Engineer: The target is a 2OG-Fe(II) oxygenase from Caulobacteraceae. Its site comprises an exposed strand, a neighbouring helix and the surrounding loops.

Target sequence: MPGRFSFPVSSMPQSAPKQDPLSLDPSLTPKAWREAFAASGRLHVPGILTADSAARLHAALTIDTPWSGVVGVEKKLWTLPLDGPGALSQADDAALDRQVAEETRAGFGFRFDNFRVSDEVEAGRREGRLLEAAYDLINGEAFLGFVRDLTGDERPEYCDCQATRYRPGHFLTEHDDHADGKNRLYAYVLNLTPQWRSDWGGLLLFLDGDGHVAEGYTPSFNALNIFRVPQKHAVSYVTPHAAVPRLSLTGWIRTRG

Starting minibinder sequence: GVTTYLLENKNGKLRITMLATDDDDIDDDDQKIVMRFLTDLLESRSDGSRVYIKIEDPDDDPY

Computed backbone of the complex, before any changes:
């Protein structure tokens, strides 16, 4: 199917900004999906945003997002600038990927890029980015109500929000998101890359107790992946032949302690 | 705890400078892990490279 999510964002005129609020697709029926969610504690929801909202957010992730490189090794988070003074060169970036892969051969680790939207907004640093409106959507009644209807759980009250980008060589090893005292009820991944092929990797994999891969979600454009915490999962290695980065908004759906 | 480092490769000489930290209680084992990782990263870098690195505990892991 040529053209499915392959329409170039660059063909849209960048004249007047989109004025409509970001919004969920009005046709969503989360209560009808409650039994499916209850069965495994996870669900892949295609068409989560209006087409206009999804297209605008994809564009923002490609042209208006201050990405940082992030590494998880030895229970530490390492953040490295990708632009400006002290940023990684391309050669250093490639060397970093090799090092992180070596350091995680026997344990937990990750390598991707992020922008921690919720940290910036909650610190009072709004720059007029569309991603700040995404933060507002995810923390608004439309999204939280959707989650409550889908899960039958009335506890969701607020969400973290970050942009994530997996480039070839990036990954997130298996883990379950459990963190004492963090009140992480569910995790969400809002996928915003057009035309992702499953053989490029970057799949959200869910694991059974014996290590079997029970299910995998392709990060399909404009699909929400949502799952109960704790649940063992990973993001599989993005292969060298992935033609574009895997772009998402992610976070935890939480209750106040 | 957040600690920021500057890594430099100047004429083949590798230098790691701690620019800032808000952690009064850096564990010796954590420091060895940090230094090993930074040293390995610097040895694979191009001459003339400068990199800022921020290191923190992943209490609010961004994934």
């Amino acid at each position: 199917m040529p053209g499915r999510f392959s329409f170039p964002v660059s063909s849209m005129p960048q004249s007047a900004p989109k004025q409509d609020p970001l919004s969920l697709d009005p046709s969503l029926t989360p209560k009808a999906w409650r039994e499916a969610f209850a069965a495994s504690g996870r669900l892949h929801v295609p068409g989560i945003l209006t087409a206009d909202s999804a297209a605008r957010l994809h564009a923002a992730l490609t042209i208006d997002t201050p990405w940082s490189g992030v590494v998880g090794v030895e229970k530490k988070l390492w953040t490295l600038p990708l632009d400006g003074p002290g940023a990684l060169s391309q050669a250093d970036d490639a060397a970093l990927d090799r090092q992180v892969a070596e350091e995680t051969r026997a344990g937990f680790g990750f390598r991707f890029d992020n922008f921690r939207v919720s940290d910036e907004v909650e610190a009072g640093r709004r720059e007029g980015r569309l991603l700040e409106a995404a933060y507002d959507l995810i923390n608004g009644e439309a999204f939280l109500g959707f989650v409550r209807d889908l899960t039958g759980d009335e506890r969701p009250e607020y969400c973290d929000c970050q942009a994530t980008r997996y480039r070839p060589g990036h990954f997130l090893t298996e883990h379950d998101d459990h963190a004492d005292g963090k009140n992480r009820l569910y995790a969400y991944v809002l996928n915003l890359t057009p035309q992702w092929r499953s053989d490029w990797g970057g799949l959200l994999l869910f694991l059974d107790g014996d290590g079997h891969v029970a299910e995998g979600y392709t990060p399909s454009f404009n699909a929400l992946n949502i799952f109960r915490v704790p649940q063992k999962h990973a993001v599989s290695y993005v292969t060298p032949h992935a033609a574009v980065p895997r772009l998402s908004l992610t976070g935890w759906i939480r209750t106040r302690g | 705890g957040v600690t920021t480092y500057l890594l430099e490769n100047k004429n083949g000489k590798l230098r790691i400078t701690m620019l800032a930290t808000d952690d009064d209680d850096i564990d010796d084992d954590d420091q060895k892990i940090v230094m090993r990782f930074l040293t390995d990263l610097l040895e694979s870098r191009s001459d003339g490279s400068r990199v800022y690195i921020k290191i923190e505990d992943p209490d609010d892991d961004p994934y």

Analyst: None of these binders has been made or assayed, so all structures and binding effects are predictions. The binder's third strand pairs with target Leu77 and Thr79. Its helix lies against target Trp78, Leu96 and Gln99, and its acidic tail reaches target Lys182 and Phe110. Each trial is compared with the reference, the best design so far.

Engineer: If the binder carries D40T and Y63A, does its binding get stronger?

Analyst: No, predicted binding stays about the same. In the binder's helix, Thr40 gives up a hydrogen bond to target Gln99 but removes a negative charge near target Glu103. At the tail's end, Ala63 loses the tyrosine's packing against target Phe108, Phe110 and Phe112, while binder Asp59 gains a salt bridge to target Lys182. Gains and losses may cancel. The starting design remains the reference.

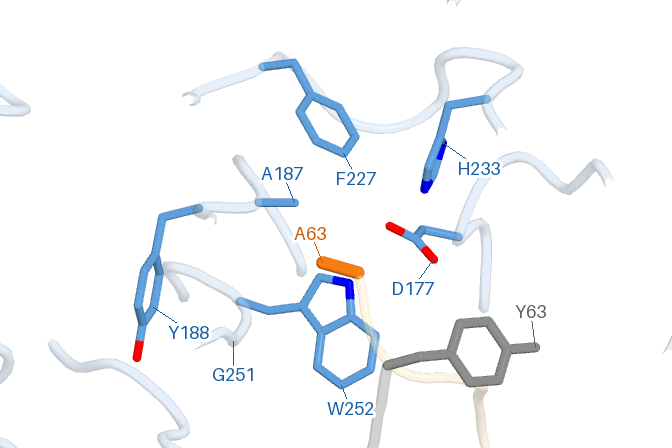
Y63A with target residues including Phe227, His233 and Trp252; old side chains are gray, new ones orange and target residues blue. Throughout, dashed lines are the polar contacts of just the one model drawn; the text goes by what most predictions agree on, which may be fewer bonds.

Engineer: Assess whether V34G with K54W damages binding.

Analyst: It does; predicted binding suffers, and neither is kept. Binder Val34 rests on target Trp78, and binder Lys54 pairs its backbone with target Thr79. The variant cannot be placed reliably, so its contacts are unknown. Glycine may cost both packing and helix stability, but the bulky tryptophan could also contribute.

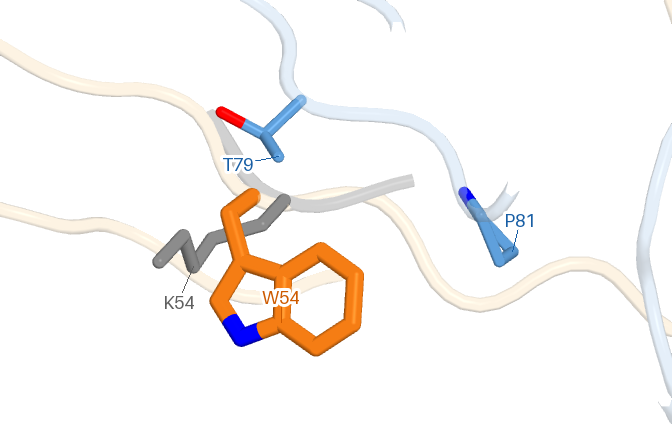
K54W with target Thr79 and Pro81.

Engineer: Is the version with D61F and Y63I a better binder than the reference?

Analyst: No, they are predicted to be on par, so the reference stands. In the binder's tail, Asp61 has little contact, whereas Phe61 meets target Phe108 and Phe110. Binder Ile63 leaves those rings for target Val189, Phe227 and Trp252. One aromatic residue may simply be standing in for another.

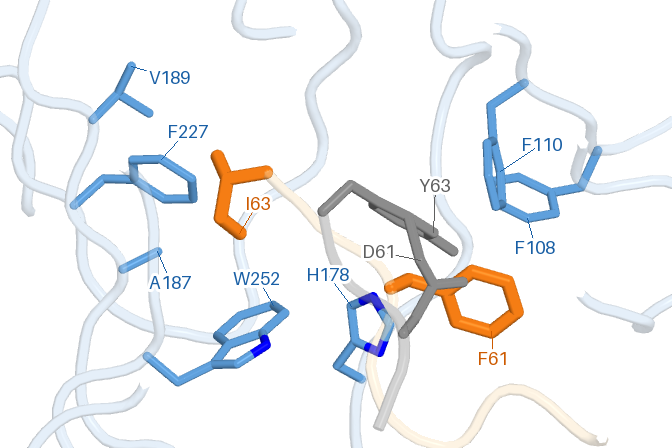
Y63I and D61F with target residues including Phe108, Phe110, Val189 and Trp252.

Engineer: Is the variant with P58L and P62N predicted to improve on the reference?

Analyst: Yes, a predicted improvement, and it becomes the reference. Just beyond the binder's third strand, Leu58 keeps proline's contacts with target Lys75 and Lys76, reaches target Phe108 and Phe110, and adds a backbone hydrogen bond to Lys75. Unlike proline, leucine has a backbone NH to donate, which may help extend the strand pairing. Binder Asn62 loses proline's contact with target Leu77, while binder Asp61 gains a salt bridge to target Arg254. The contacts point toward Leu58, but the trial does not separate the replacements.

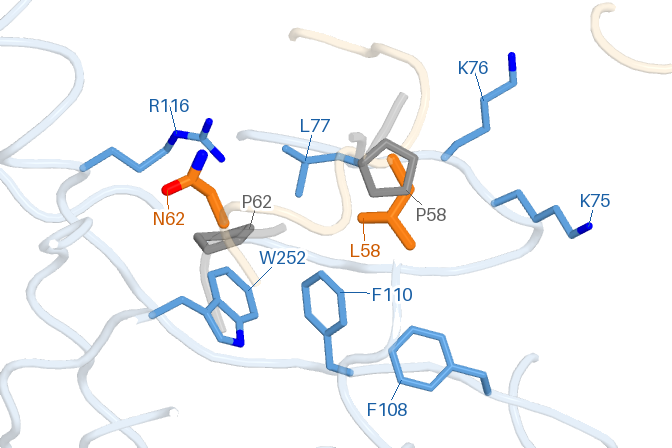
P58L and P62N with target residues including Lys75, Leu77, Phe108 and Phe110.

Engineer: Following F37L and L58I, how does the binder compare with the reference?

Analyst: It is expected to bind comparably, and neither is carried forward. In the binder's helix, the smaller Leu37 loses target Leu96 but still touches target Trp78, Gln99 and Glu103. Binder Ile58 preserves the backbone bond and the packing against both phenylalanines. Both positions seem to tolerate another hydrophobic shape.

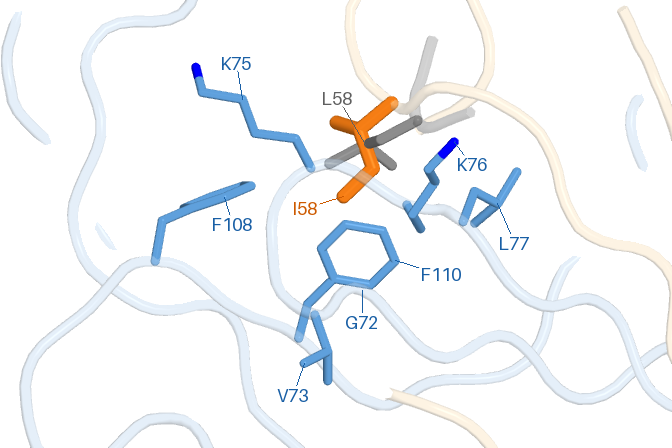
L58I with target residues including Gly72, Lys75, Phe108 and Phe110.

Engineer: Any binding benefit from R50D with N62D?

Analyst: None. The pair is a predicted liability and is dropped. Binder Arg50, in the third strand, and Asn62, in the tail, only graze the target. Neither aspartate holds a lasting contact, and the binder sits differently. Extra negative charge on an already acidic binder might be responsible, but the local contacts do not explain the result.

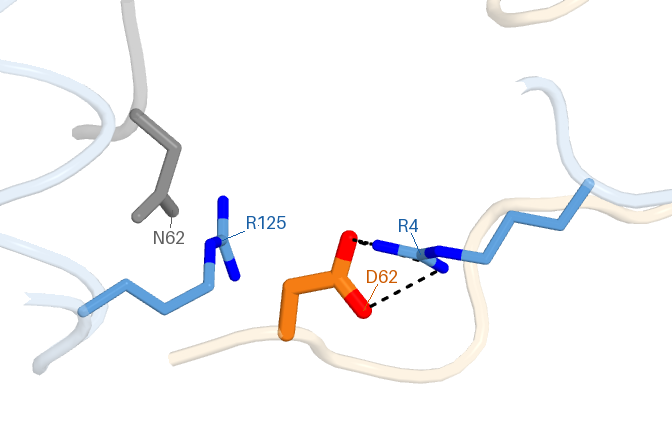
N62D, with the reference binder overlaid on the variant's pose, near target Arg4 and Arg125.

Engineer: If the binder carries L38R and K54R, does it bind more strongly?

Analyst: No, predicted binding weakens instead, so the reference stays. Binder Leu38 packs from the helix onto target Trp78, while Arg38 finds no stable partner. The helix also loses backbone hydrogen bonds to target Gln99. Binder Arg54 keeps lysine's contacts with target Thr79, making the lost hydrophobic packing the likelier cause, though it is not isolated.

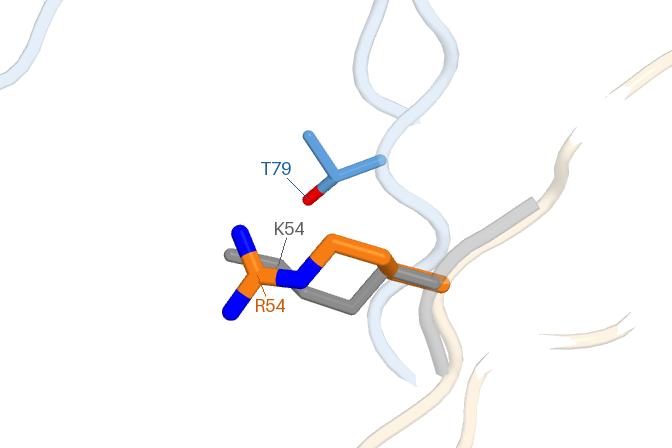
K54R with target Thr79.

Engineer: Assess whether N62Q damages binding.

Analyst: It doesn't; modelled binding is stable. Binder Asn62 makes only glancing contacts, and the longer glutamine reaches target Leu77. That added touch apparently counts for little, and the reference keeps asparagine.

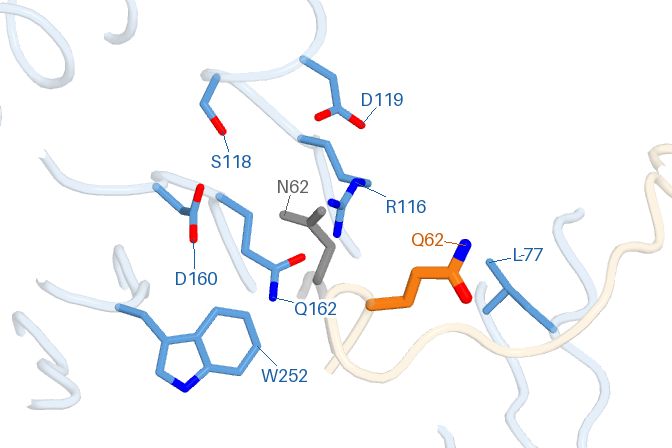
N62Q with target residues including Leu77, Arg116 and Gln162.

Engineer: Is the Y52F version a better binder than the reference?

Analyst: No, the prediction puts them level, and it is not adopted. In the binder's third strand, either ring lies against target Pro81, Pro85 and Gly86, with the same backbone bond to Gly86. The tyrosine hydroxyl appears dispensable.

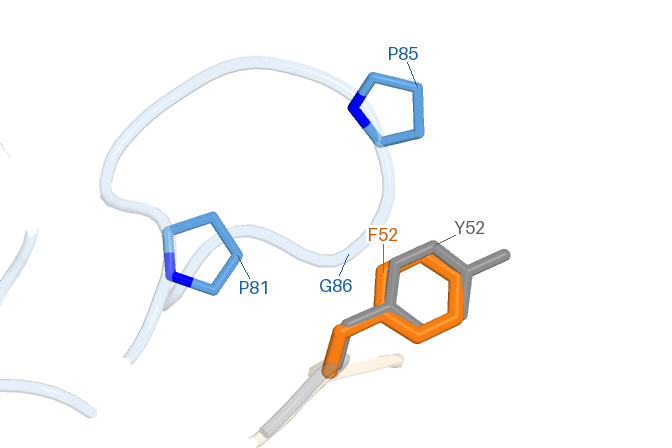
Y52F with target Pro81, Pro85 and Gly86.

Engineer: Is D61F with N62I predicted to be an improvement?

Analyst: No, they come out roughly equal, leaving the reference unchanged. Here binder Asp61 forms salt bridges with target Lys182, Arg184 and Arg254, although it sits near target Asp160. Phe61 trades these for packing on target residues including Leu77, Phe110 and Phe112, while binder Ile62 remains peripheral. Hydrophobic contact may compensate for the lost charge pairing.

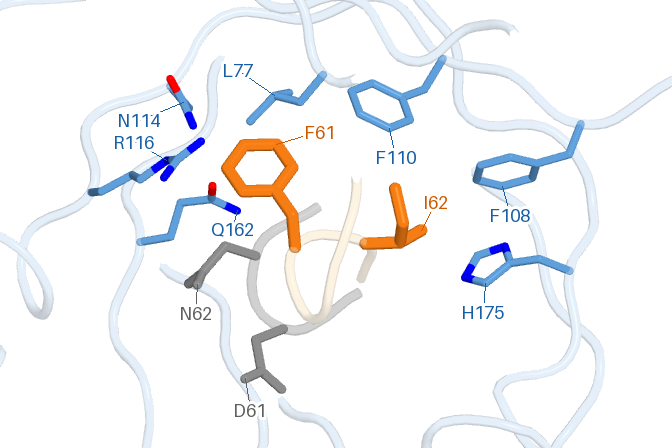
D61F and N62I with target residues including Leu77, Phe110 and Arg116.

Engineer: Following D40K and Y52I, how does binding compare?

Analyst: The variant is predicted to bind better and becomes the reference. Binder Asp40 puts a negative charge near target Glu103, whereas Lys40 lies along target Gln99 and forms a salt bridge with target Glu102. A positive charge plausibly suits this acidic stretch of helix. Binder Ile52 keeps the backbone bond to target Gly86 but loses the ring's contacts with the prolines. Either replacement, or both, could supply the gain.

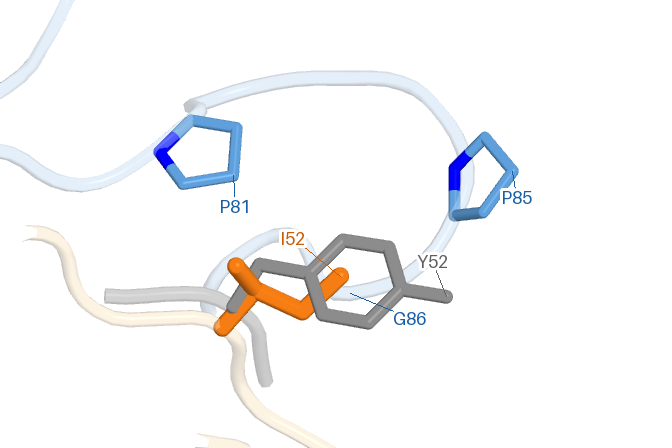
Y52I with target Pro81, Pro85 and Gly86.

Engineer: Any binding benefit from I55V?

Analyst: Yes, a predicted benefit, and it joins the reference. In the binder's third strand, valine touches target Lys76 and Trp78 just as isoleucine does. Binder Phe37 meanwhile gains target Val71 and loses target Leu96. The smaller side chain may let helix and strand settle more comfortably, but the contacts give no clear explanation.

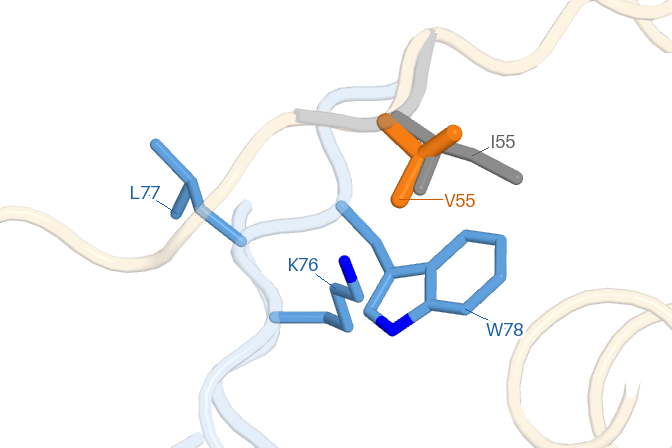
I55V with target Lys76, Leu77 and Trp78.

Engineer: If the binder carries K40R, does binding get stronger?

Analyst: No, it is expected to stay about the same, so lysine remains. In this reference's model, binder Lys40 only rests against target Gln99. Arginine adds salt bridges to target Glu102 and Glu103, yet these bring no evident advantage, perhaps because water competes for surface charges.

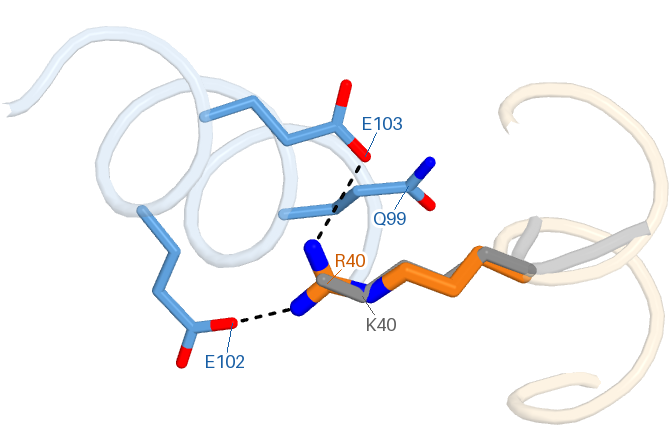
K40R with target Gln99, Glu102 and Glu103.

Engineer: Assess whether I52Y with D57V damages binding.

Analyst: It does; computed binding suffers, and both are set aside. Binder Tyr52 regains target Pro81 and Pro85. At the end of the same strand, Val57 loses aspartate's salt bridge to target Lys76 and offers little contact in return. That loss is a plausible cause, although tyrosine may also suit position 52 less well than isoleucine.

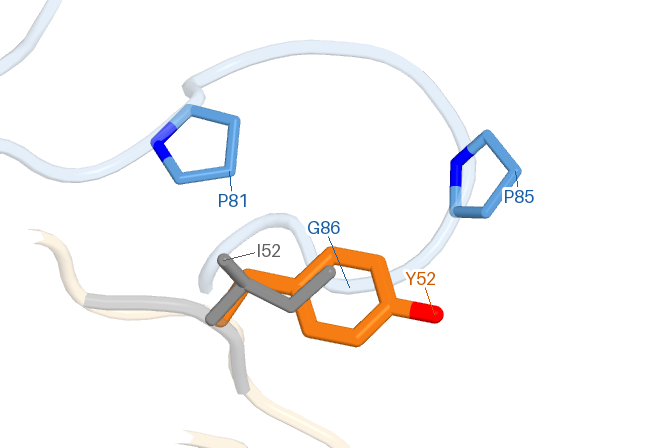
I52Y with target Pro81, Pro85 and Gly86.

Engineer: Is the version with R45L and N62D a better binder than the reference?

Analyst: Yes, it is predicted to be the better binder, and both are kept. In the loop after the binder's helix, Leu45 loses arginine's salt bridge to target Asp92 but still packs there, and binder Ser46 gains a hydrogen bond to that aspartate. Binder Asp62 touches target Leu77, as Asn62 does in this reference. The loop may fit better, but neither replacement is isolated. N62D also appears in the unfavorable pair with R50D, so it cannot be called helpful in itself.

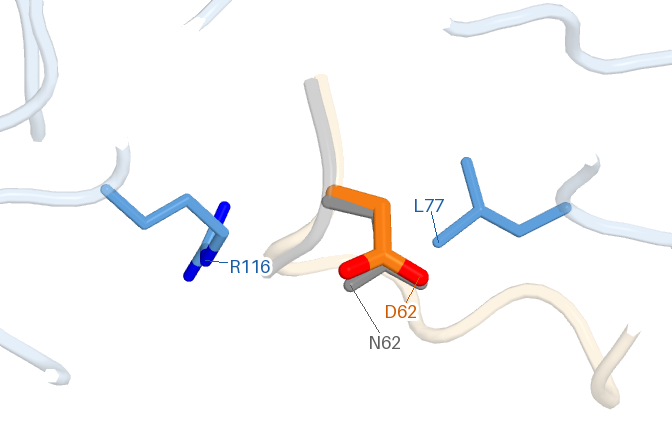
N62D with target Leu77 and Arg116.

Engineer: Which design ranks highest overall?

Analyst: The one carrying D40K, R45L, Y52I, I55V, P58L and P62D, which is predicted to bind far better than the start, with a confidently modelled interface.

Its sequence: GVTTYLLENKNGKLRITMLATDDDDIDDDDQKIVMRFLTKLLESLSDGSRVIIKVEDLDDDDY

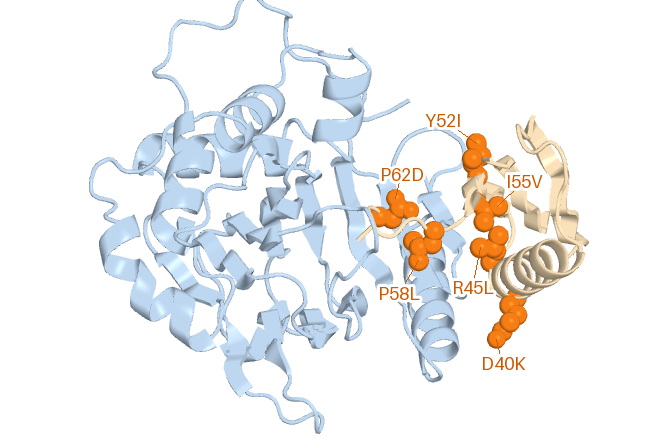
The whole final complex, with the target pale blue, the binder pale orange and side chains that differ from the start as orange spheres.

Engineer: What does this target want from a binder?

Analyst: The predictions favor a strand whose backbone pairs with target Leu77, Thr79 and Gly86, and hydrophobic side chains at binder positions 34, 37, 38, 53 and 55 around target Trp78. Valine over isoleucine at 55 is the only gain traced to a single replacement.

With less certainty, they favor leucine or isoleucine at binder position 58, reaching target Phe108 and Phe110, and lysine or arginine at 40, beside the target's glutamates. They also favor binder Asp57 opposite target Lys76, along with binder Leu45 and Ile52. The binder's tail, from 61 to 63, accepts varied chemistry, and new contacts there need not help.

The replacements to avoid, each judged only as part of a pair, are chiefly glycine at binder position 34, arginine at 38, aspartate at 50, tryptophan at 54 and valine at 57.